# Recognizing a helical surface on a Virgibacillus DUF5082 protein

A tryptophan near the N terminus was the most distinctive residue of this site on a DUF5082 domain-containing protein from Virgibacillus. From its broad indole ring, a helical surface ran past leucines, serines and a glycine to an arginine. The binding partner was a minibinder of 64 residues in three helices.

Target sequence: MSILLWISIQILSLQGSVHLLEQRIEERKKDLARLQQTATKLTACKSDFVDKKSLCMQPELGTTTWHGELATAFDNFRKEQLHVSYMAIPNEQMSATLGELQREMKAIEEEIAGWERTVSSLQTNIDALFEQKREELTKG

Starting binder: DFSEKDAKQFIKNAEVFLEAAKGKPKILRKYLKLLEKLLDEVDGNDPEMIKALKEVIRKIKEEL

Structure prediction before any mutation:
């Protein structure tokens, strides 16, 4: 009789573990979906910054606006200083933030995969315990 | 025949449950009551089972 109670308690604890881990997996998948949505929005914002890069080089300088040696020197300086500084926002700052977000999402994916492997192993153990219980019940 | 291997597997399964139930005292107390009932019903001749039950009971009480 004690062995049947022992087997039954082990089955209950493993089934409880499966249930609790499955709840953790579902909540973490919701977290992952939120981060994926954030990454999509940040990518769109980065694209908007890049699309507006030409504003840094307006107005264009030429024979109908401002020209000459000083205008040429300013235009060259604008290209090398203002445009470079503007492009640092999407290319360096936003890209770094996206990289951090992607690393966090990968960590969550690995956590979920680990829990899914544990659940699979627990189900195998539960099946084995049910077979052991059946064998004990048929011993008479 | 409750072996030392069976005791180690039981403790390992219990540790998985304790980690999964961390922060859930109602679930931990239910498990504790089941194990204490089993310990009361174990009749003296299975020292490995008794040792394993007492170890898991101790671990649950530390979590509570």
């Amino acid at each position: 009789m004690s062995i049947l109670l022992w087997i039954s308690i082990q089955i209950l604890s493993l089934q409880g573990s499966v249930h609790l881990l499955e709840q953790r997996i579902e909540e973490r998948k919701k977290d992952l979906a939120r981060l994926q949505q954030t990454a999509t929005k940040l990518t769109a914002c980065k694209s908007d910054f890049v699309d507006k890069k030409s504003l840094c080089m307006q107005p264009e300088l030429g024979t109908t606006t401002w020209h000459g040696e000083l205008a040429t020197a300013f235009d060259n300086f604008r290209k090398e200083q203002l445009h470079v500084s503007y492009m640092a926002i999407p290319n360096e700052q936003m890209s770094a933030t996206l990289g951090e977000l992607q690393r966090e999402m990968k960590a969550i994916e690995e956590e979920i995969a680990g829990w899914e492997r544990t659940v699979s192993s627990l189900q195998t153990n539960i099946d084995a315990l049910f077979e052991q219980k059946r064998e004990e019940l048929t011993k008479g | 025949d409750f072996s030392e291997k069976d005791a180690k597997q039981f403790i390992k399964n219990a540790e998985v449950f304790l980690e999964a139930a961390k922060g859930k005292p109602k679930i931990l107390r239910k498990y504790l009551k089941l194990l204490e009932k089993l310990l009361d019903e174990v009749d003296g001749n299975d020292p490995e089972m008794i040792k394993a039950l007492k170890e898991v009971i101790r671990k649950i009480k530390e979590e509570l």

All structures and outcomes described here were computed, and none was checked by experiment.

In the starting model, binder residues F2, F10, L38 and M49 surrounded target W6. Binder F17 and Y31 met the middle of the site around target S13, binder V16 touched target L122, and binder A20, K24 and I27 gathered at target L20. Each mutant was made from the best design so far, called the incumbent, and compared with it.

## 1. Mutant I27A/M49K

Once I27A/M49K was introduced, the binder was predicted to be neither tighter nor weaker. The smaller A27 still reached target L20, while K49 kept the methionine's contact with target W6 and added target M1. Binder F17 shifted from target S13 toward S17 and L20. The rearrangement brought no clear benefit, and the starting design remained the incumbent.

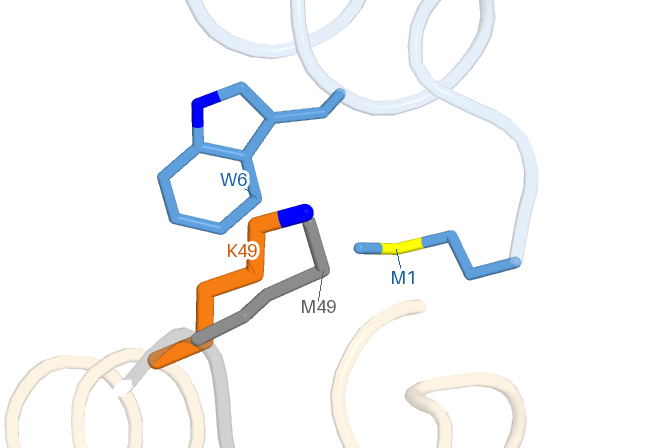
Binder M49K beside target M1 and W6, with the old side chain gray, the new one orange and target residues blue. The close-ups each come from a single predicted structure, whose polar contacts are dashed; the discussion ignores those that don't recur across predictions.

## 2. Mutant V16I/M49K

Per the model, V16I/M49K probably impaired recognition of the target. I16 in helix 1 lay against target L122 and K49 in helix 3 against target W6, as their predecessors had. Target S13 gained a hydrogen bond from binder Y31 but lost touch with binder F17. These contacts did not explain the decline, and the pair was dropped.

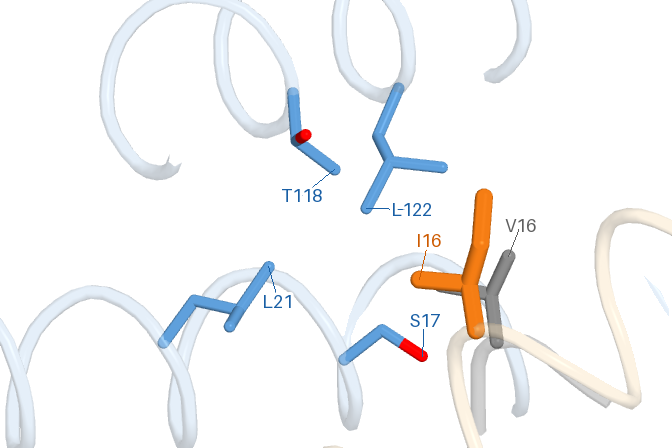
Binder V16I with target S17, L21, T118 and L122.

## 3. Mutant V16I/I27A

V16I/I27A rendered the modelled binder stickier toward the target. I16 stayed against target L122, whereas A27 in helix 2 now only grazed target L20. Binder F17 reached that leucine, perhaps using room vacated by the isoleucine, and binder A20 gained target L21. A backbone hydrogen bond to target R24 passed from binder E19 to K22.

Neither mutation had brought a gain when paired with M49K, so their value seemed to depend on context. Both were carried forward in a new incumbent.

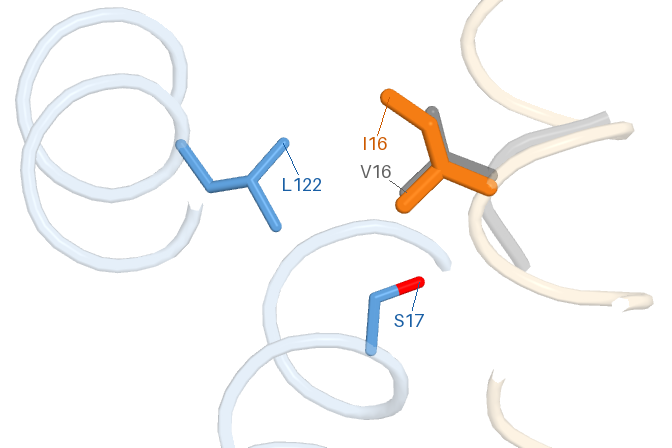
Binder V16I with target S17 and L122.

## 4. Mutant A21Y/Y31Q

Once A21Y/Y31Q was made, the binder was expected to grip the target far more loosely than the incumbent did. No reliable bound arrangement emerged. Binder A21 had sat at the fringe of target L20 and R24, where a tyrosine may have been too bulky, and glutamine removed the ring that had covered target S13. Either change could have been responsible.

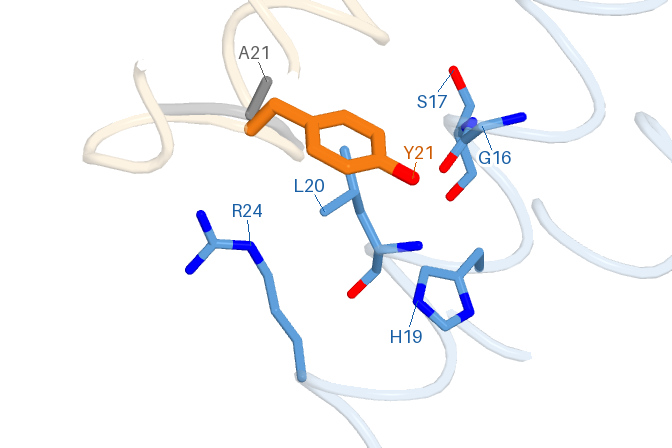
Binder A21Y, laid onto the earlier design's pose, with target G16, S17, H19, L20 and R24.

## 5. Mutant N13D/K24N

With N13D/K24N introduced, predicted binding stayed about the same. Aspartate, close to asparagine in shape, preserved the contact with target L14. In the binder's loop, the shorter N24 gave up the lysine's hydrogen bond to target Q23 and scarcely reached target L20. Restored contacts, from binder F10 to target W6 and binder E19 to target R24, may have compensated. The incumbent was retained.

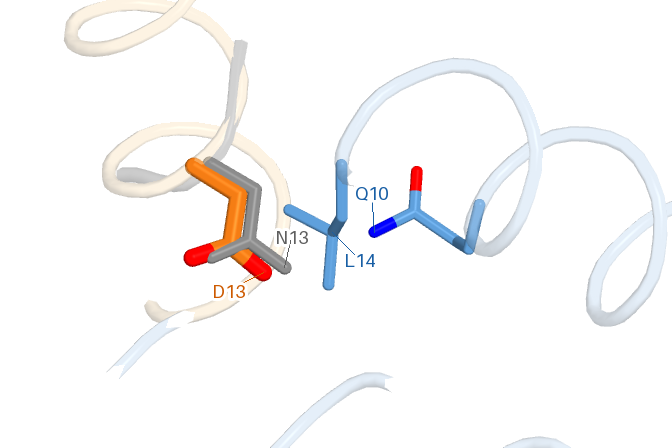
Binder N13D with target Q10 and L14.

## 6. Mutant N13V/K24Y

According to the model, N13V/K24Y probably weakened recognition. V13 touched target Q10 as well as L14, and Y24 lay against target L20 without the lysine's hydrogen bond to target Q23. Elsewhere, binder F10 lost target Q10 and binder E41 lost target L5. The added nonpolar contacts apparently did not repay these losses, and neither mutation was kept.

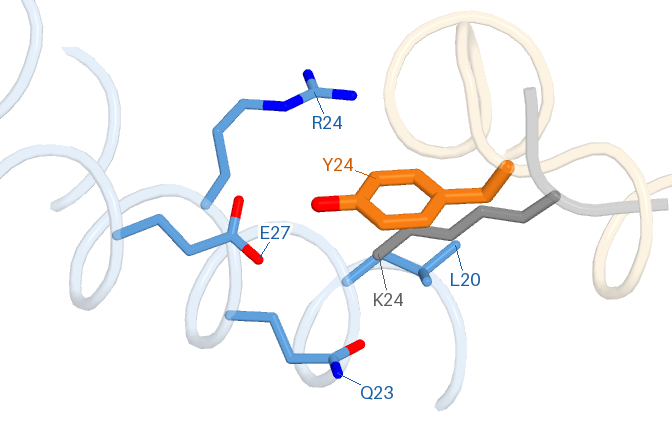
Binder K24Y with target L20, Q23, R24 and E27.

## 7. Mutant N13D/I16A

N13D/I16A rendered the binder far less sticky in the prediction, which could not settle on a complex. In the incumbent, N13 had touched target L14 and I16 had touched target L122. Because N13D had been tolerated in mutant 5, suspicion fell on I16A, whose methyl group was probably too short to meet the leucine.

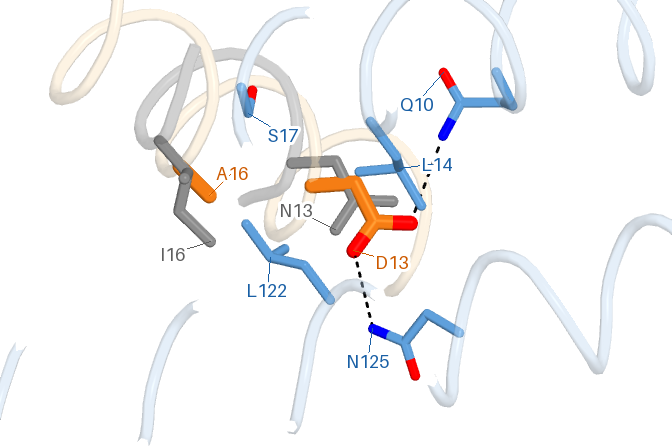
Binder N13D/I16A with target Q10, L14, S17, L122 and N125.

## 8. Mutant F10I/A20M

Once F10I/A20M was made, the computed grip was looser than the incumbent's. I10 touched target W6 as well as Q10, and M20 added target S17 to the alanine's contacts. However, binder K22 lost its backbone hydrogen bond to target R24, and binder L38 parted from target W6. The long methionine may have disturbed a close fit between helices, although the loss of the aromatic ring could also have mattered.

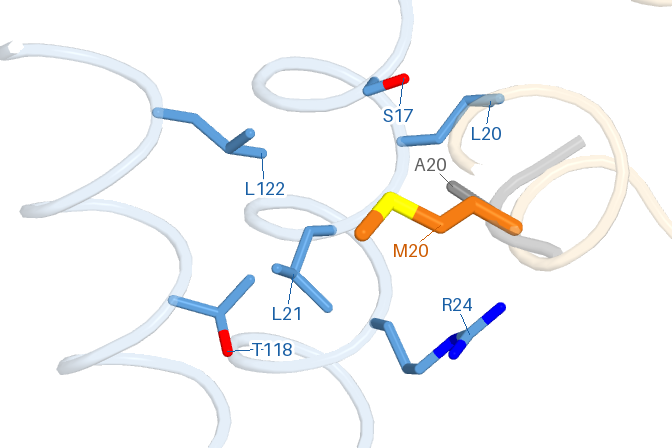
Binder A20M with target S17, L20, L21, R24, T118 and L122.

## 9. Mutant D1Q/M49K

Once D1Q/M49K was introduced, the design became a tighter predicted binder. Neither residue at binder position 1 made lasting contact with the target. K49 replaced methionine against target W6, and binder F10 and L53 joined it there.

A lysine can lay its methylene chain along an indole while leaving its charge solvated, which may have suited this spot. Yet M49K had brought no gain in mutants 1 and 2, and D1Q removed a negative charge, so the credit could not be assigned. Both mutations entered the incumbent.

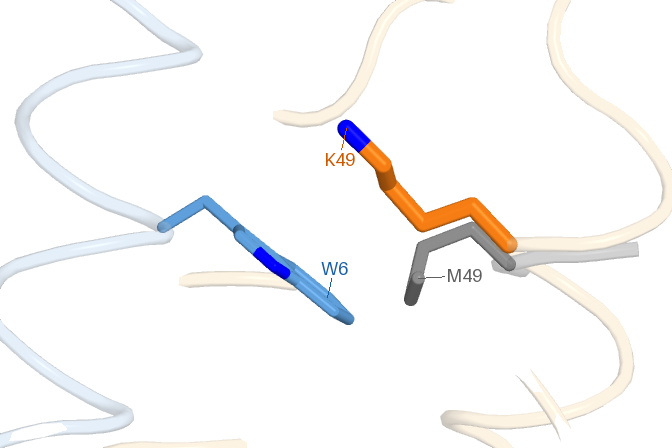
Binder M49K with target W6.

## 10. Mutant N13H/A20R

Per the model, N13H/A20R probably impaired recognition severely, leaving the binder without a trustworthy placement. Binder A20 had nestled against target L20 and L21 while its backbone bonded to target R24. An arginine there would plausibly crowd the leucines and bring positive charges together. The histidine, replacing asparagine beside target L14, may have contributed.

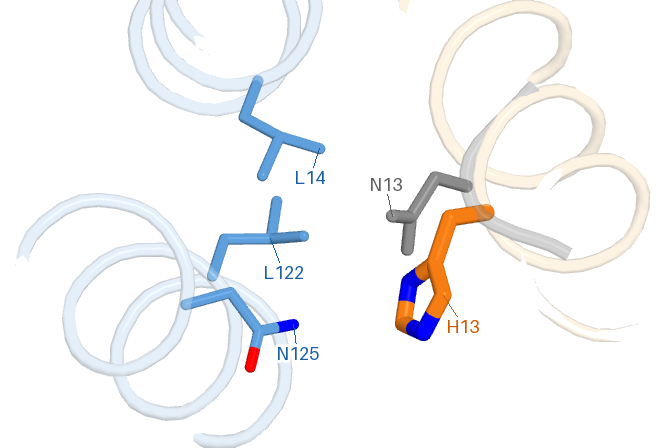
Binder N13H, laid onto the earlier design's pose, with target L14, L122 and N125.

## 11. Mutant I16V/K49M

The double reversion I16V/K49M rendered the modelled binder less sticky. The incumbent's I16 had spanned target T118 and L122, but valine, one carbon smaller, reached only L122. M49 still met target W6, though binder L53 no longer did. The result supported keeping isoleucine and lysine together without showing which mattered more.

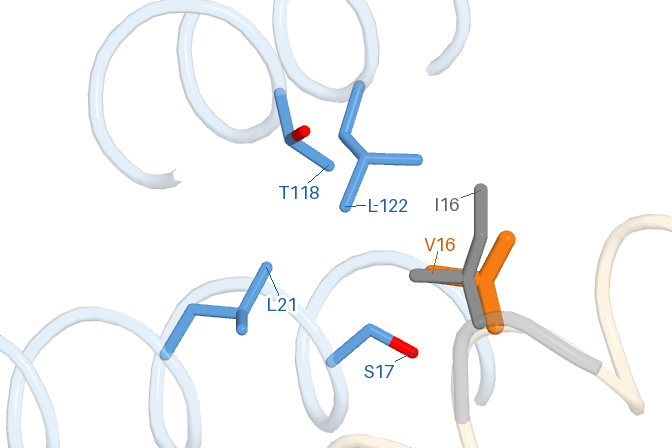
Binder I16V with target S17, L21, T118 and L122.

## 12. Mutant F2V/F10I

Once F2V/F10I was made, the binder was expected to hold the target more loosely than the incumbent did. Both phenylalanines had leaned on target W6. V2 fell out of steady contact, while I10 kept the tryptophan but lost target Q10. Binder L38 and L53 also lost target L5 and W6, respectively. F10I had now appeared in both this setback and mutant 8, suggesting a preference for the ring at that position.

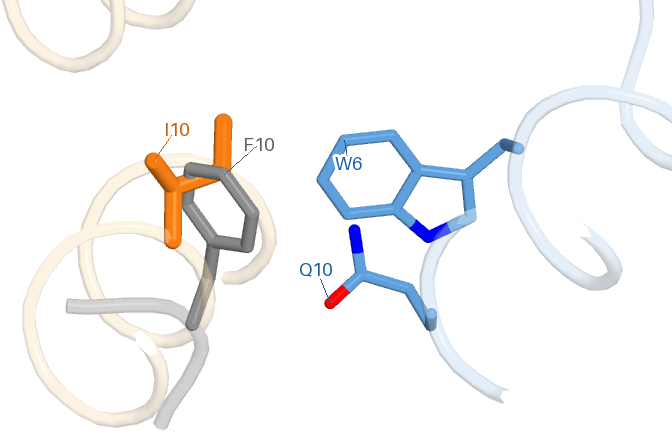
Binder F10I with target W6 and Q10.

## 13. Mutant L34A/E41K

With L34A/E41K introduced, the design became a much weaker predicted binder. In helix 2, L34 had rested on target I9 and E41 on target L5. A34 merely brushed target I9 and L12, and K41 hardly reached L5. Thinner coverage of this hydrophobic strip was a likely cause, although the truncation could not be separated from the charge reversal.

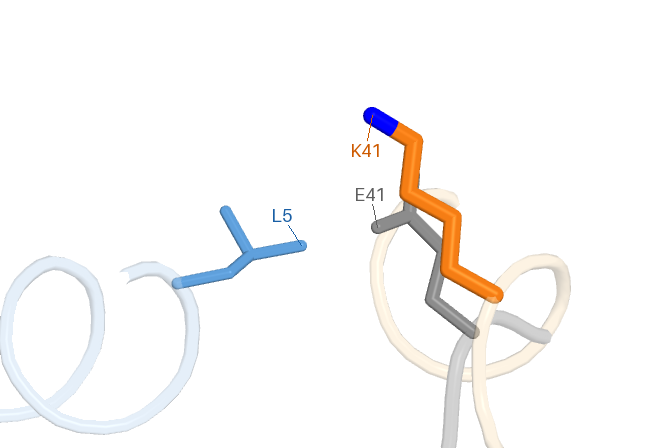
Binder E41K with target L5.

## 14. Mutant N13F/Y31K

In the model, N13F/Y31K probably did great harm to recognition, and no dependable complex was found. The incumbent's Y31 had both covered target S13 and hydrogen-bonded to it, a dual role that a flexible lysine would struggle to fill. Phenylalanine also placed a much larger group where binder N13 had met target L14, so the blame remained uncertain.

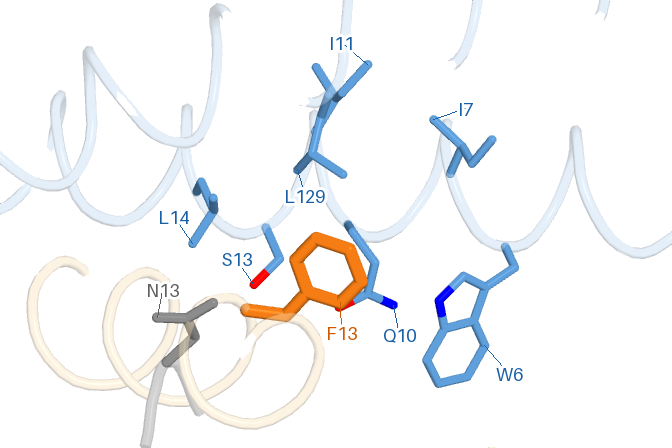
Binder N13F, laid onto the earlier design's pose, with target W6, I7, Q10, I11, S13, L14 and L129.

## 15. Mutant F17N/K24F

F17N/K24F rendered the binder far less sticky by prediction, with its position on the target unresolved. Binder F17 had lain across target G16, S17 and L20. A glycine leaves a shallow hollow on a helix that suits a flat ring, and a small polar asparagine probably filled it poorly. K24F also removed the amine that had bonded to target Q23.

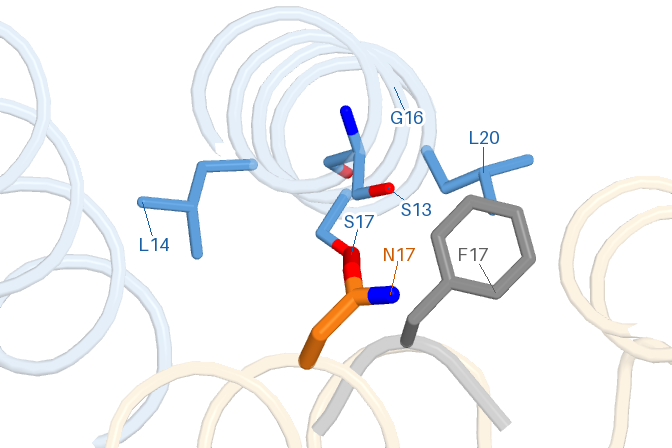
Binder F17N with target S13, L14, G16, S17 and L20.

## 16. Mutant E19Q/E41I

Once E19Q/E41I was made, the predicted grip was looser than the incumbent's. Direct contacts changed little: binder position 19 still skimmed target R24, and position 41 still met target L5. Binder K24, however, now lay near the similarly charged target R24. Removing a nearby glutamate may have worsened the charge balance, but the contacts offered no firm explanation.

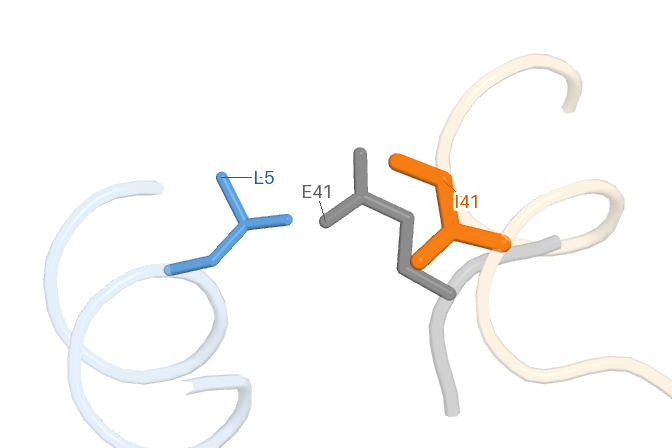
Binder E41I with target L5.

## 17. Mutant F2K/L38A

Once F2K/L38A was introduced, the design became a tighter binder in the model. K2 gave up the phenylalanine's contact with target W6, and A38 kept only target I9 where leucine had also touched L5 and W6. Farther along, binder F17 gained a backbone hydrogen bond to target S17 and binder A27 closed on target L20, although binder K24 left that leucine and approached target R24.

Less bulk near the tryptophan may have let the middle of the interface seat better, but neither mutation was tested alone. The pair was carried forward.

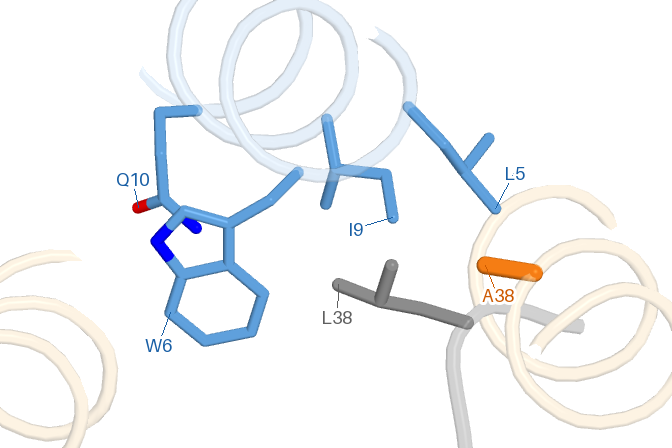
Binder L38A with target L5, W6, I9 and Q10.

## 18. Mutant F17V/L53P

Per the model, F17V/L53P probably impaired recognition greatly, and no credible binding geometry remained. Valine was unlikely to match the ring's coverage of target G16, S17 and L20. Binder L53 had made only glancing contact with target W6, but a proline within helix 3 could have disrupted the fold itself. The incumbent stood.

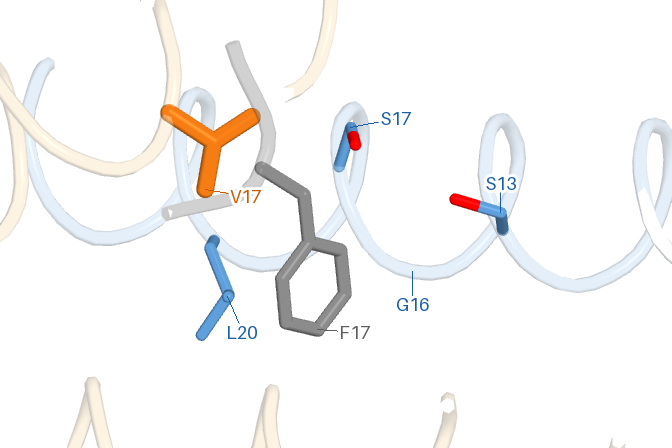
Binder F17V with target S13, G16, S17 and L20.

## The resulting design

The best design was mutant 17, which carried D1Q/F2K/V16I/I27A/L38A/M49K relative to the start. It was predicted to bind far better than the starting design, and its interface was modelled with confidence.

Final binder: QKSEKDAKQFIKNAEIFLEAAKGKPKALRKYLKLLEKALDEVDGNDPEKIKALKEVIRKIKEEL

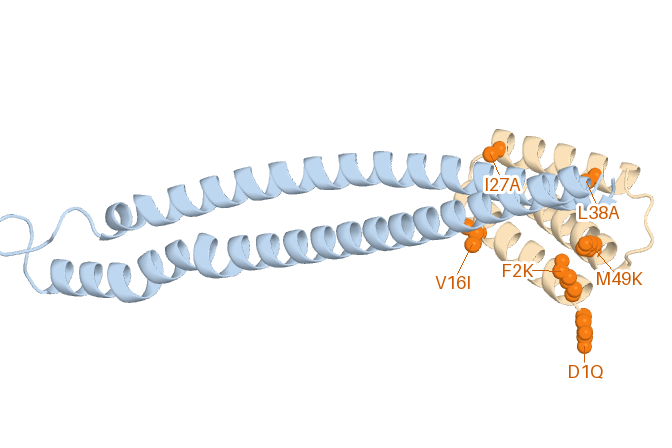
The whole final complex, with the target pale blue, the binder pale orange and side chains that differ from the start shown as orange spheres.

## What this target wants from a binder

Because mutations came in pairs, preferences at single positions remained inferences. At the center, the predictions favored aromatic rings over the target's small residues: binder F17 across target G16, S17 and L20, and binder Y31 hydrogen-bonded to target S13. Around target L20 they favored small side chains, binder A20 and A27, with the backbone of binder A20 and K22 bonding to target R24. Larger aliphatic groups suited the flanks, with binder I16 against target L122 and binder L34 beside target I9 and L12.

Target W6 was best served by binder F10 and K49, and the best design did without large hydrophobic residues at binder positions 2 and 38. Binder position 13, beside target L14, accepted asparagine or aspartate.

The predictions argued against removing the rings at binder positions 10, 17 and 31, shortening 16 or 34, enlarging 20 or 21, and putting hydrophobic or bulky groups at 13 or 24. Replacing binder E19 or E41, or placing proline in helix 3, also accompanied losses. Overall, the models favored rings where the target was shallow and small residues where it protruded.